Researcher: The target is the UPF0122 protein LCA_0713 from Latilactobacillus sakei subsp. sakei: MELAQNARMNSLFEFYGALLTAKQHSYLSLYYGDDFSLGEIAEEYQVSRQAVYDNIRRTEKILEGYEAKLHLFQNYEQQNASADALQKYIQAQYPNDQQLAKLLADLLNLTEQ

The starting minibinder is: PSEAERDAAVLRALRFLRDYMVYQYERGAAARIALGGTPEEIRRQRDRILAAGRELLEALEETIRAR

Predicted complex (target, then binder):
């Protein structure tokens, strides 16, 4: 029984984790944050490995549901793509303009938080 | 760089600012409040981003005019 580690679930957990129940949050934090196996989580909570798997699987579907309605991760990705394109353009067209580079970096630093 | 390429860079910066403003203020505000943010914190962050974006836009416009 295996759940794939994936960067998407880490990101959705970062955006929507506060909306989860304490148990859902704890299982995902251990599995995705601390790299616990399903067996290790099951032993910690005195439940079956299948129960942990089912809870995590259900929680992943809940996170996808929030994203389908709120689009926080999709919007973040689109903004990063736009920022990358602008940064590449400024670097290619104005490579010696340190003011533009600094102003862009300052703006991008704000968006990373 | 051509005039059209410089104008395109300004448009991309404006589009980035508009999209981020919509994200922070209109599309993401309710979700961010539910996730622990306050309206004041969200507005303050938006104002910082707008100020930084204005500086970048002004610098891009000056660069375009100086060609």

Modeller: All the structures and binding outcomes here are computed, not measured.

Researcher: Does the binder mutation Glu5→Leu sacrifice binding strength?

Modeller: No, predicted strength is preserved. Neither side chain at this first-helix position keeps in contact with the target. The starting design remains the parent, which is replaced only when a candidate improves on it.

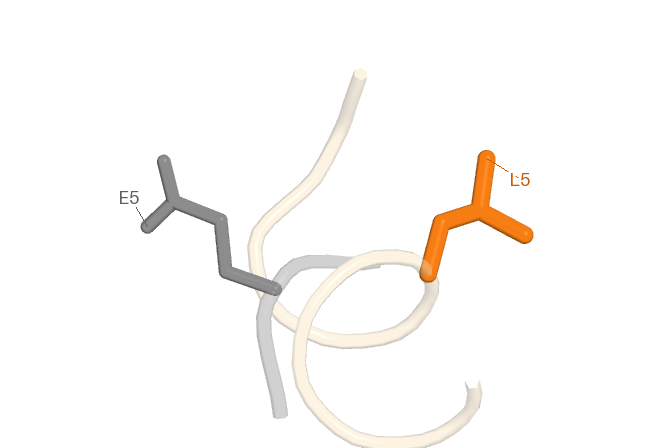
Glu5→Leu, with the old side chain gray and the new one orange; target residues, blue in close-ups, are too distant to appear here. The close-ups each come from a single predicted structure, whose polar contacts are dashed; the discussion ignores those that don't recur across predictions.

Researcher: With Arg12→Val, Ile49→Leu and Ala52→Leu, does the binder become less sticky?

Modeller: Yes, it is predicted to be far less sticky. In the parent, Arg12 has no lasting contact, while on the second helix Ile49 grazes target Leu107 and Leu110, and Ala52 rests against Leu107. A leucine at 52 might crowd that spot, but this candidate cannot be placed reliably on the target, and no single mutation can be blamed.

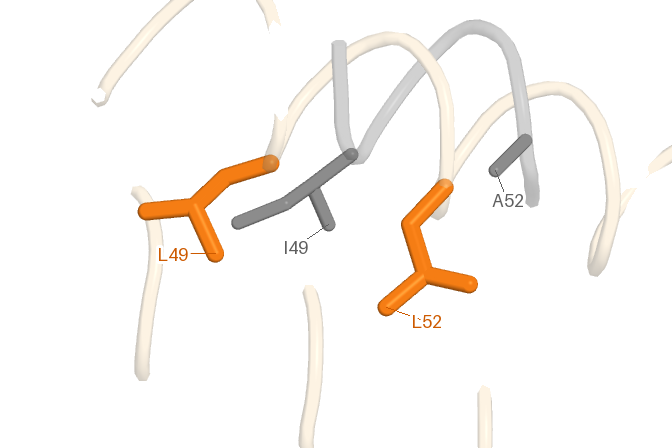
Ile49→Leu and Ala52→Leu, with the parent overlaid on the new pose and no target residue near enough to draw.

Researcher: Would one anticipate Ile49→Leu alone to bind less well than the parent?

Modeller: Yes, weaker binding is anticipated. Again no trustworthy bound arrangement emerges, and isoleucine's faint contacts do not explain the loss.

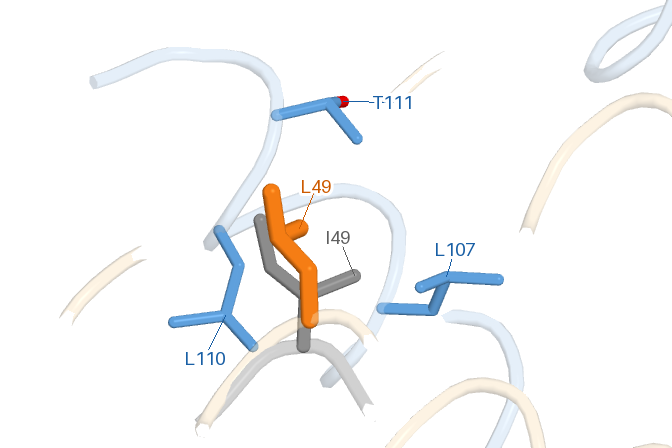
Ile49→Leu with target Leu107, Leu110 and Thr111.

Researcher: How would you classify the effect of Glu3→Gln, Val10→Ala and Tyr20→Gln on binding?

Modeller: Greatly increased, by prediction, so this becomes the parent. Two previously unengaged first-helix positions now reach the target: Gln3 hydrogen-bonds to its Gln93, and Ala10 lies against its Tyr89. Gln20 keeps tyrosine's contact with target Gln79. Binder Phe16 and Leu17 also gain contacts, while Ala31 leaves target Leu70. Smaller side chains may let the helix settle closer, though the three mutations' contributions cannot be separated.

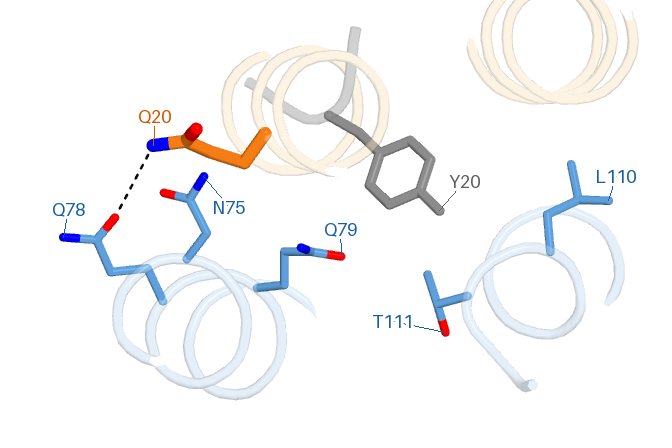
Tyr20→Gln with target Asn75, Gln78, Gln79, Leu110 and Thr111.

Researcher: Verdict on Arg27→Val?

Modeller: Neutral in the predictions, so Arg27 stays. On the first helix, arginine leans on target Leu70. Valine offers a nonpolar surface to both that leucine and target Leu72, with no evident benefit.

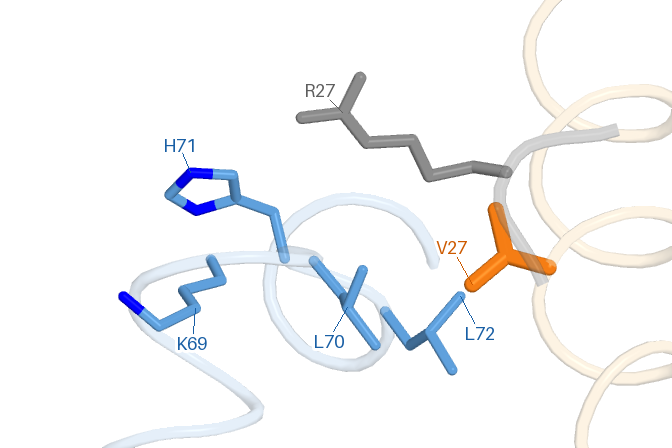
Arg27→Val with target Lys69, Leu70, His71 and Leu72.

Researcher: Does Gly53→Ala sacrifice binding strength?

Modeller: No, predicted strength improves slightly, and Ala53 is carried forward. Glycine, in the second helix, hardly reaches target Leu107, whereas alanine sits against it. The added methyl probably fills a small hydrophobic gap and may also steady the helix.

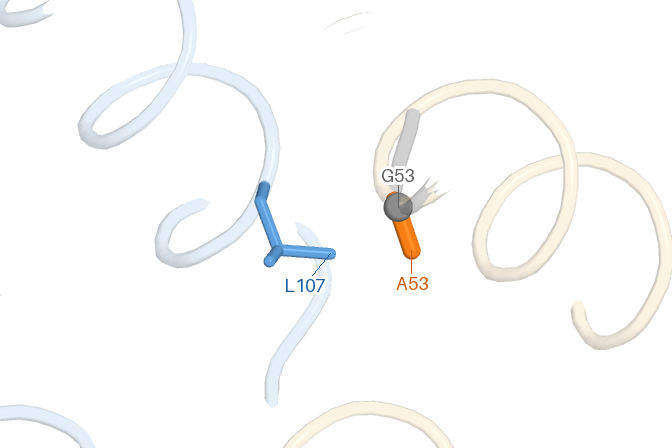
Gly53→Ala with target Leu107.

Researcher: With Leu35→Glu, Gln45→Leu and Ala66→Ser, is the binder less sticky?

Modeller: No, it is modelled as about equally sticky, and the parent stands. Loop position 35 touches target Ala18 either way. On the second helix, Leu45 gives up glutamine's hydrogen bond to the backbone of target Leu110 and only brushes target Gln113, while position 66 stays unengaged. New hydrogen bonds from binder Gln20 and Gln24 to target Asn75 may compensate.

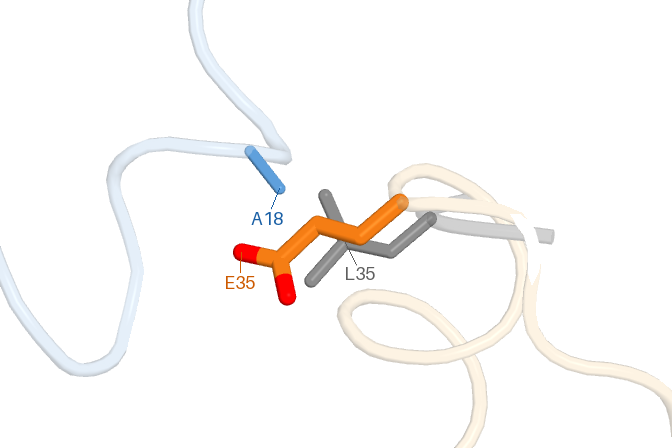
Leu35→Glu with target Ala18.

Researcher: Would one anticipate weaker binding with Arg48→Leu, Ala53→Trp and Glu55→Ile?

Modeller: Yes, far weaker binding is anticipated. On the second helix, Leu48 largely loses arginine's contact with target Leu110, Trp53 still meets target Leu107, and Ile55 engages target Leu103 more fully. The binder shifts, losing the bond from its Gln3 to target Gln93 and the contacts of its Asp7 and Ala10 with target Tyr89, though other contacts form nearby. Tryptophan's bulk could be forcing the shift, but its effect is not isolated.

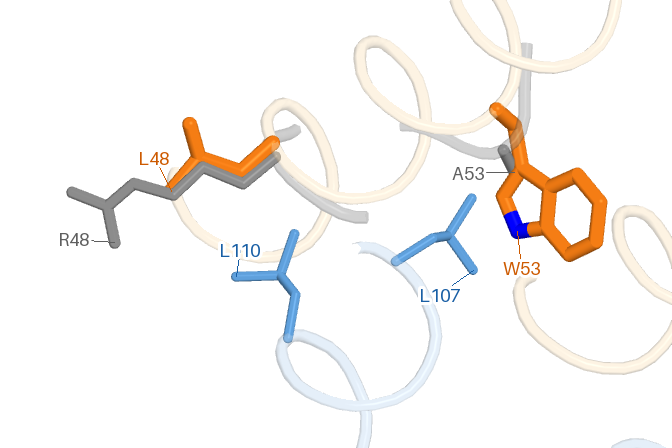
Ala53→Trp and Arg48→Leu with target Leu107 and Leu110.

Researcher: Is binding increased, decreased or unchanged by Gln3→His?

Modeller: Essentially unchanged, as computed, so Gln3 stays. Histidine can also donate and accept hydrogen bonds, and it keeps the one to target Gln93.

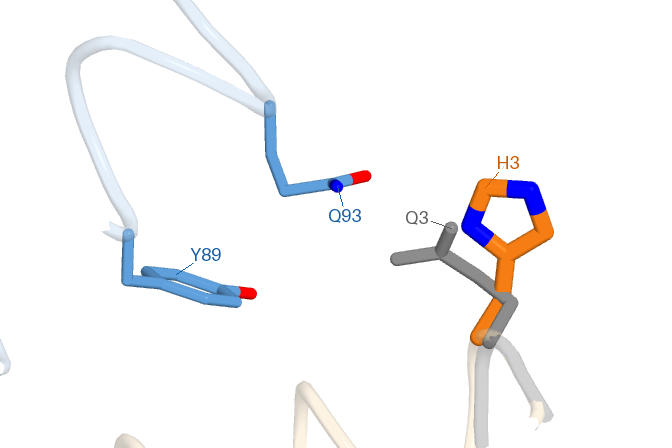
Gln3→His with target Tyr89 and Gln93.

Researcher: Verdict on Ile49→Leu in the current parent?

Modeller: Predicted neutral, and not adopted. Both isomers nestle against target Leu110. The same mutation hurts the starting design, so its effect seems to depend on the surrounding interface.

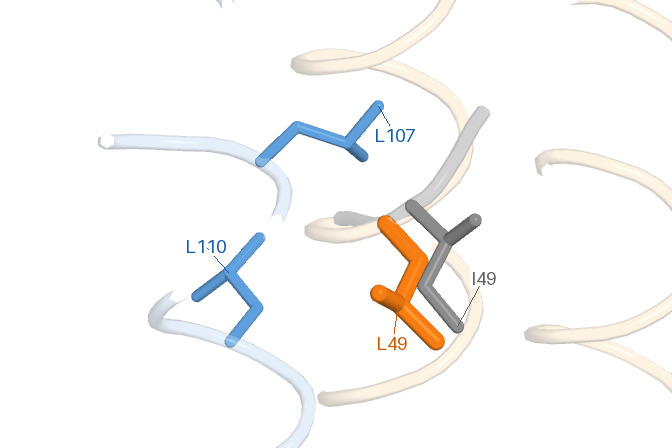
Ile49→Leu with target Leu107 and Leu110.

Researcher: Does Met21→Gln sacrifice binding strength?

Modeller: Yes, predicted strength is sacrificed. From the first helix, methionine touches target Gln79, Leu107, Leu110 and Thr111. Glutamine retains the two polar neighbours and hydrogen-bonds to Gln79, but loses both leucines. An amide is probably a poor substitute for a flexible nonpolar chain against that greasy patch.

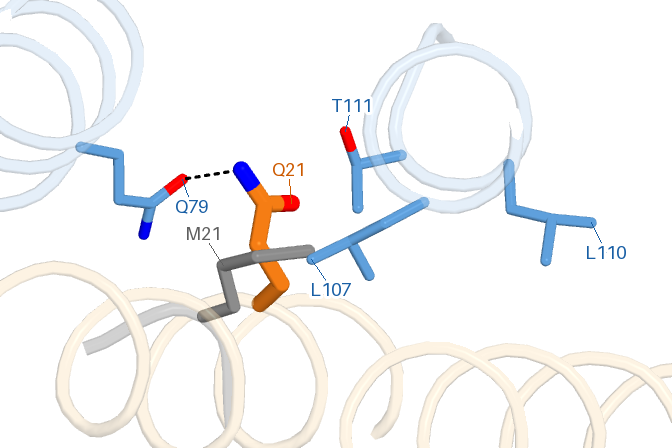
Met21→Gln with target Gln79, Leu107, Leu110 and Thr111.

Researcher: Does Thr63→Arg make the binder less sticky?

Modeller: No, it is expected to be about as sticky, so Thr63 remains. Late in the second helix, arginine keeps threonine's contacts with target Tyr94 and Leu100, adding a salt bridge to target Asp97 and a hydrogen bond to target Gln99. Competition from water may limit their value, and binder Leu60 also loses touch with target Leu100.

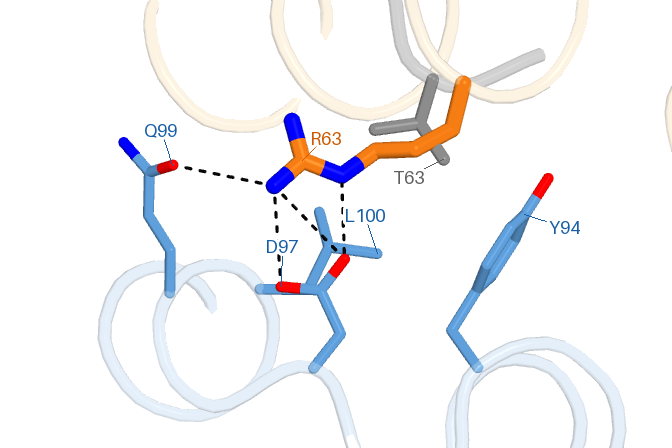
Thr63→Arg with target Tyr94, Asp97, Gln99 and Leu100.

Researcher: Would one anticipate Gln3→Glu to bind less well than the parent?

Modeller: No, comparable binding is anticipated, and the parent is kept. The hydrogen bond to target Gln93 fades to a glancing contact, suggesting that this bond is dispensable.

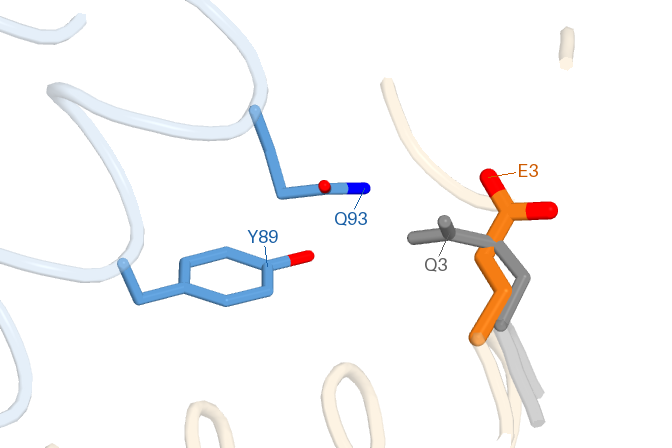
Gln3→Glu with target Tyr89 and Gln93.

Researcher: How would you classify Arg48→Phe?

Modeller: Predicted binding is about unchanged, so Arg48 stays. Either residue covers target Leu110, and arginine's hydrocarbon stem presumably serves as well as a ring. Binder Gln45 loses its hydrogen bond without apparent net cost.

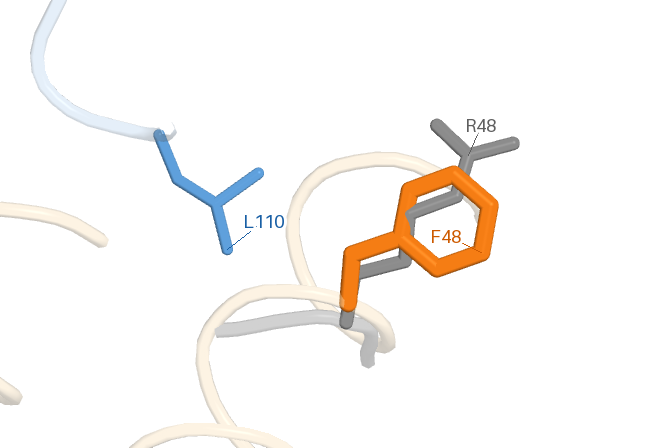
Arg48→Phe with target Leu110.

Researcher: Verdict on Gln20→Asn?

Modeller: Neutral, as modelled, and not carried forward. The shorter amide keeps glutamine's contact with target Asn75 and also meets target Gln79. Either length seems to suit this polar stretch.

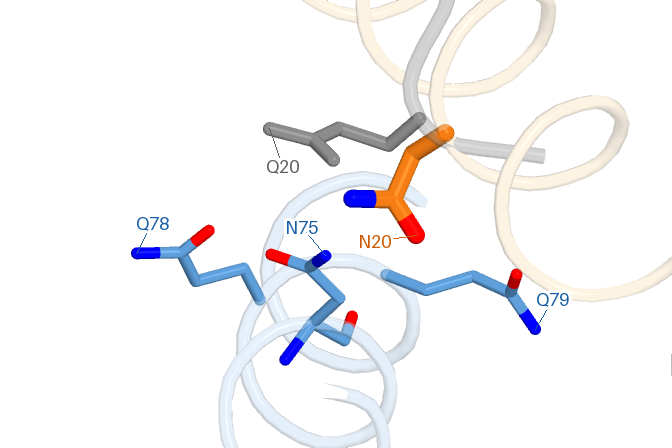
Gln20→Asn with target Asn75, Gln78 and Gln79.

Researcher: Does Ile49→Trp sacrifice binding strength?

Modeller: Yes, computed strength falls. Tryptophan leaves target Leu110 for target Gln79, Leu107 and Thr111, while binder Met21 loses its hold on Gln79 and both leucines. The large ring appears to intrude on methionine's place.

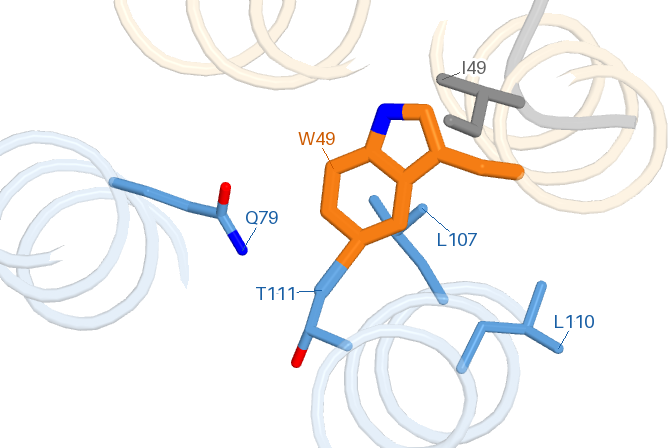
Ile49→Trp with target Gln79, Leu107, Leu110 and Thr111.

Researcher: With Phe16→Asn, does the binder become less sticky?

Modeller: No, it is predicted to be stickier, and becomes the parent. On the first helix, phenylalanine lies against target Gln78, whereas asparagine only skims target Ser82. Binder Gln20 now reaches target Gln78 and gains a backbone hydrogen bond with target Asn75, and binder Leu17 meets target Leu107. Removing the ring from a polar surface may let its neighbours fit better.

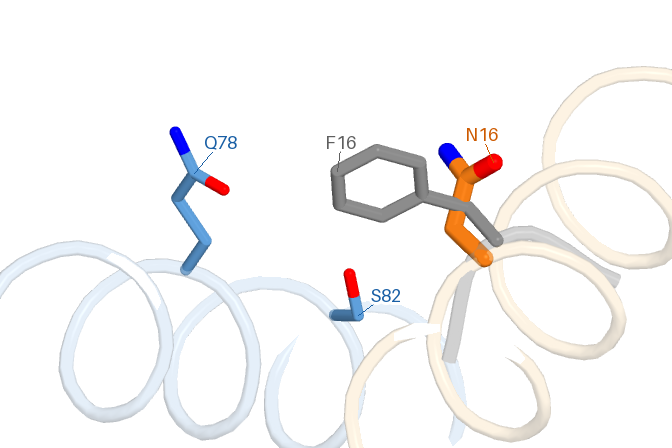
Phe16→Asn with target Gln78 and Ser82.

Researcher: Which candidate is best overall?

Modeller: That last one, which carries Glu3→Gln, Val10→Ala, Phe16→Asn, Tyr20→Gln and Gly53→Ala. It is predicted to bind far better than the start, with a confidently modelled interface. Its sequence is: PSQAERDAAALRALRNLRDQMVYQYERGAAARIALGGTPEEIRRQRDRILAAARELLEALEETIRAR

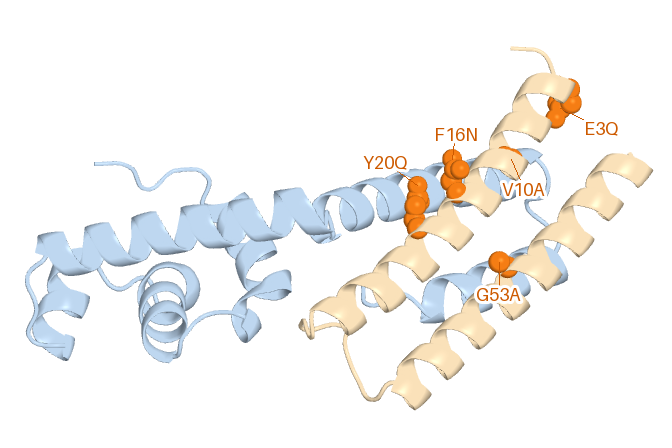
The final complex, with the target pale blue, the binder pale orange and the side chains that differ from the start as orange spheres.

Researcher: What does this target want from a binder?

Modeller: The predictions favor nonpolar cover for its leucines. Binder Leu17, Met21, Ile49, Ala52 and Ala53 gather around target Leu107 and Leu110, while binder Leu56 and Leu60 continue across target Leu103, Leu104 and Leu100. Methionine is favored over glutamine at 21, a medium aliphatic side chain at 49, and, slightly, alanine over glycine at 53.

Facing the target's polar Asn75, Gln78, Gln79 and Ser82, they favor amides: asparagine at binder position 16, and glutamine or asparagine at 20. Binder Ala10 fits against target Tyr89, although the support for it, and for replacing Tyr20, comes only from a combined change. Binder positions 3, 5, 27, 48 and 63 tolerate the single mutations tried, and even an added salt bridge brings no predicted gain.

The predictions argue against phenylalanine at 16, glutamine at 21 and tryptophan at 49. Bulk at 52 or 53 is also suspect, though it appears only alongside other mutations.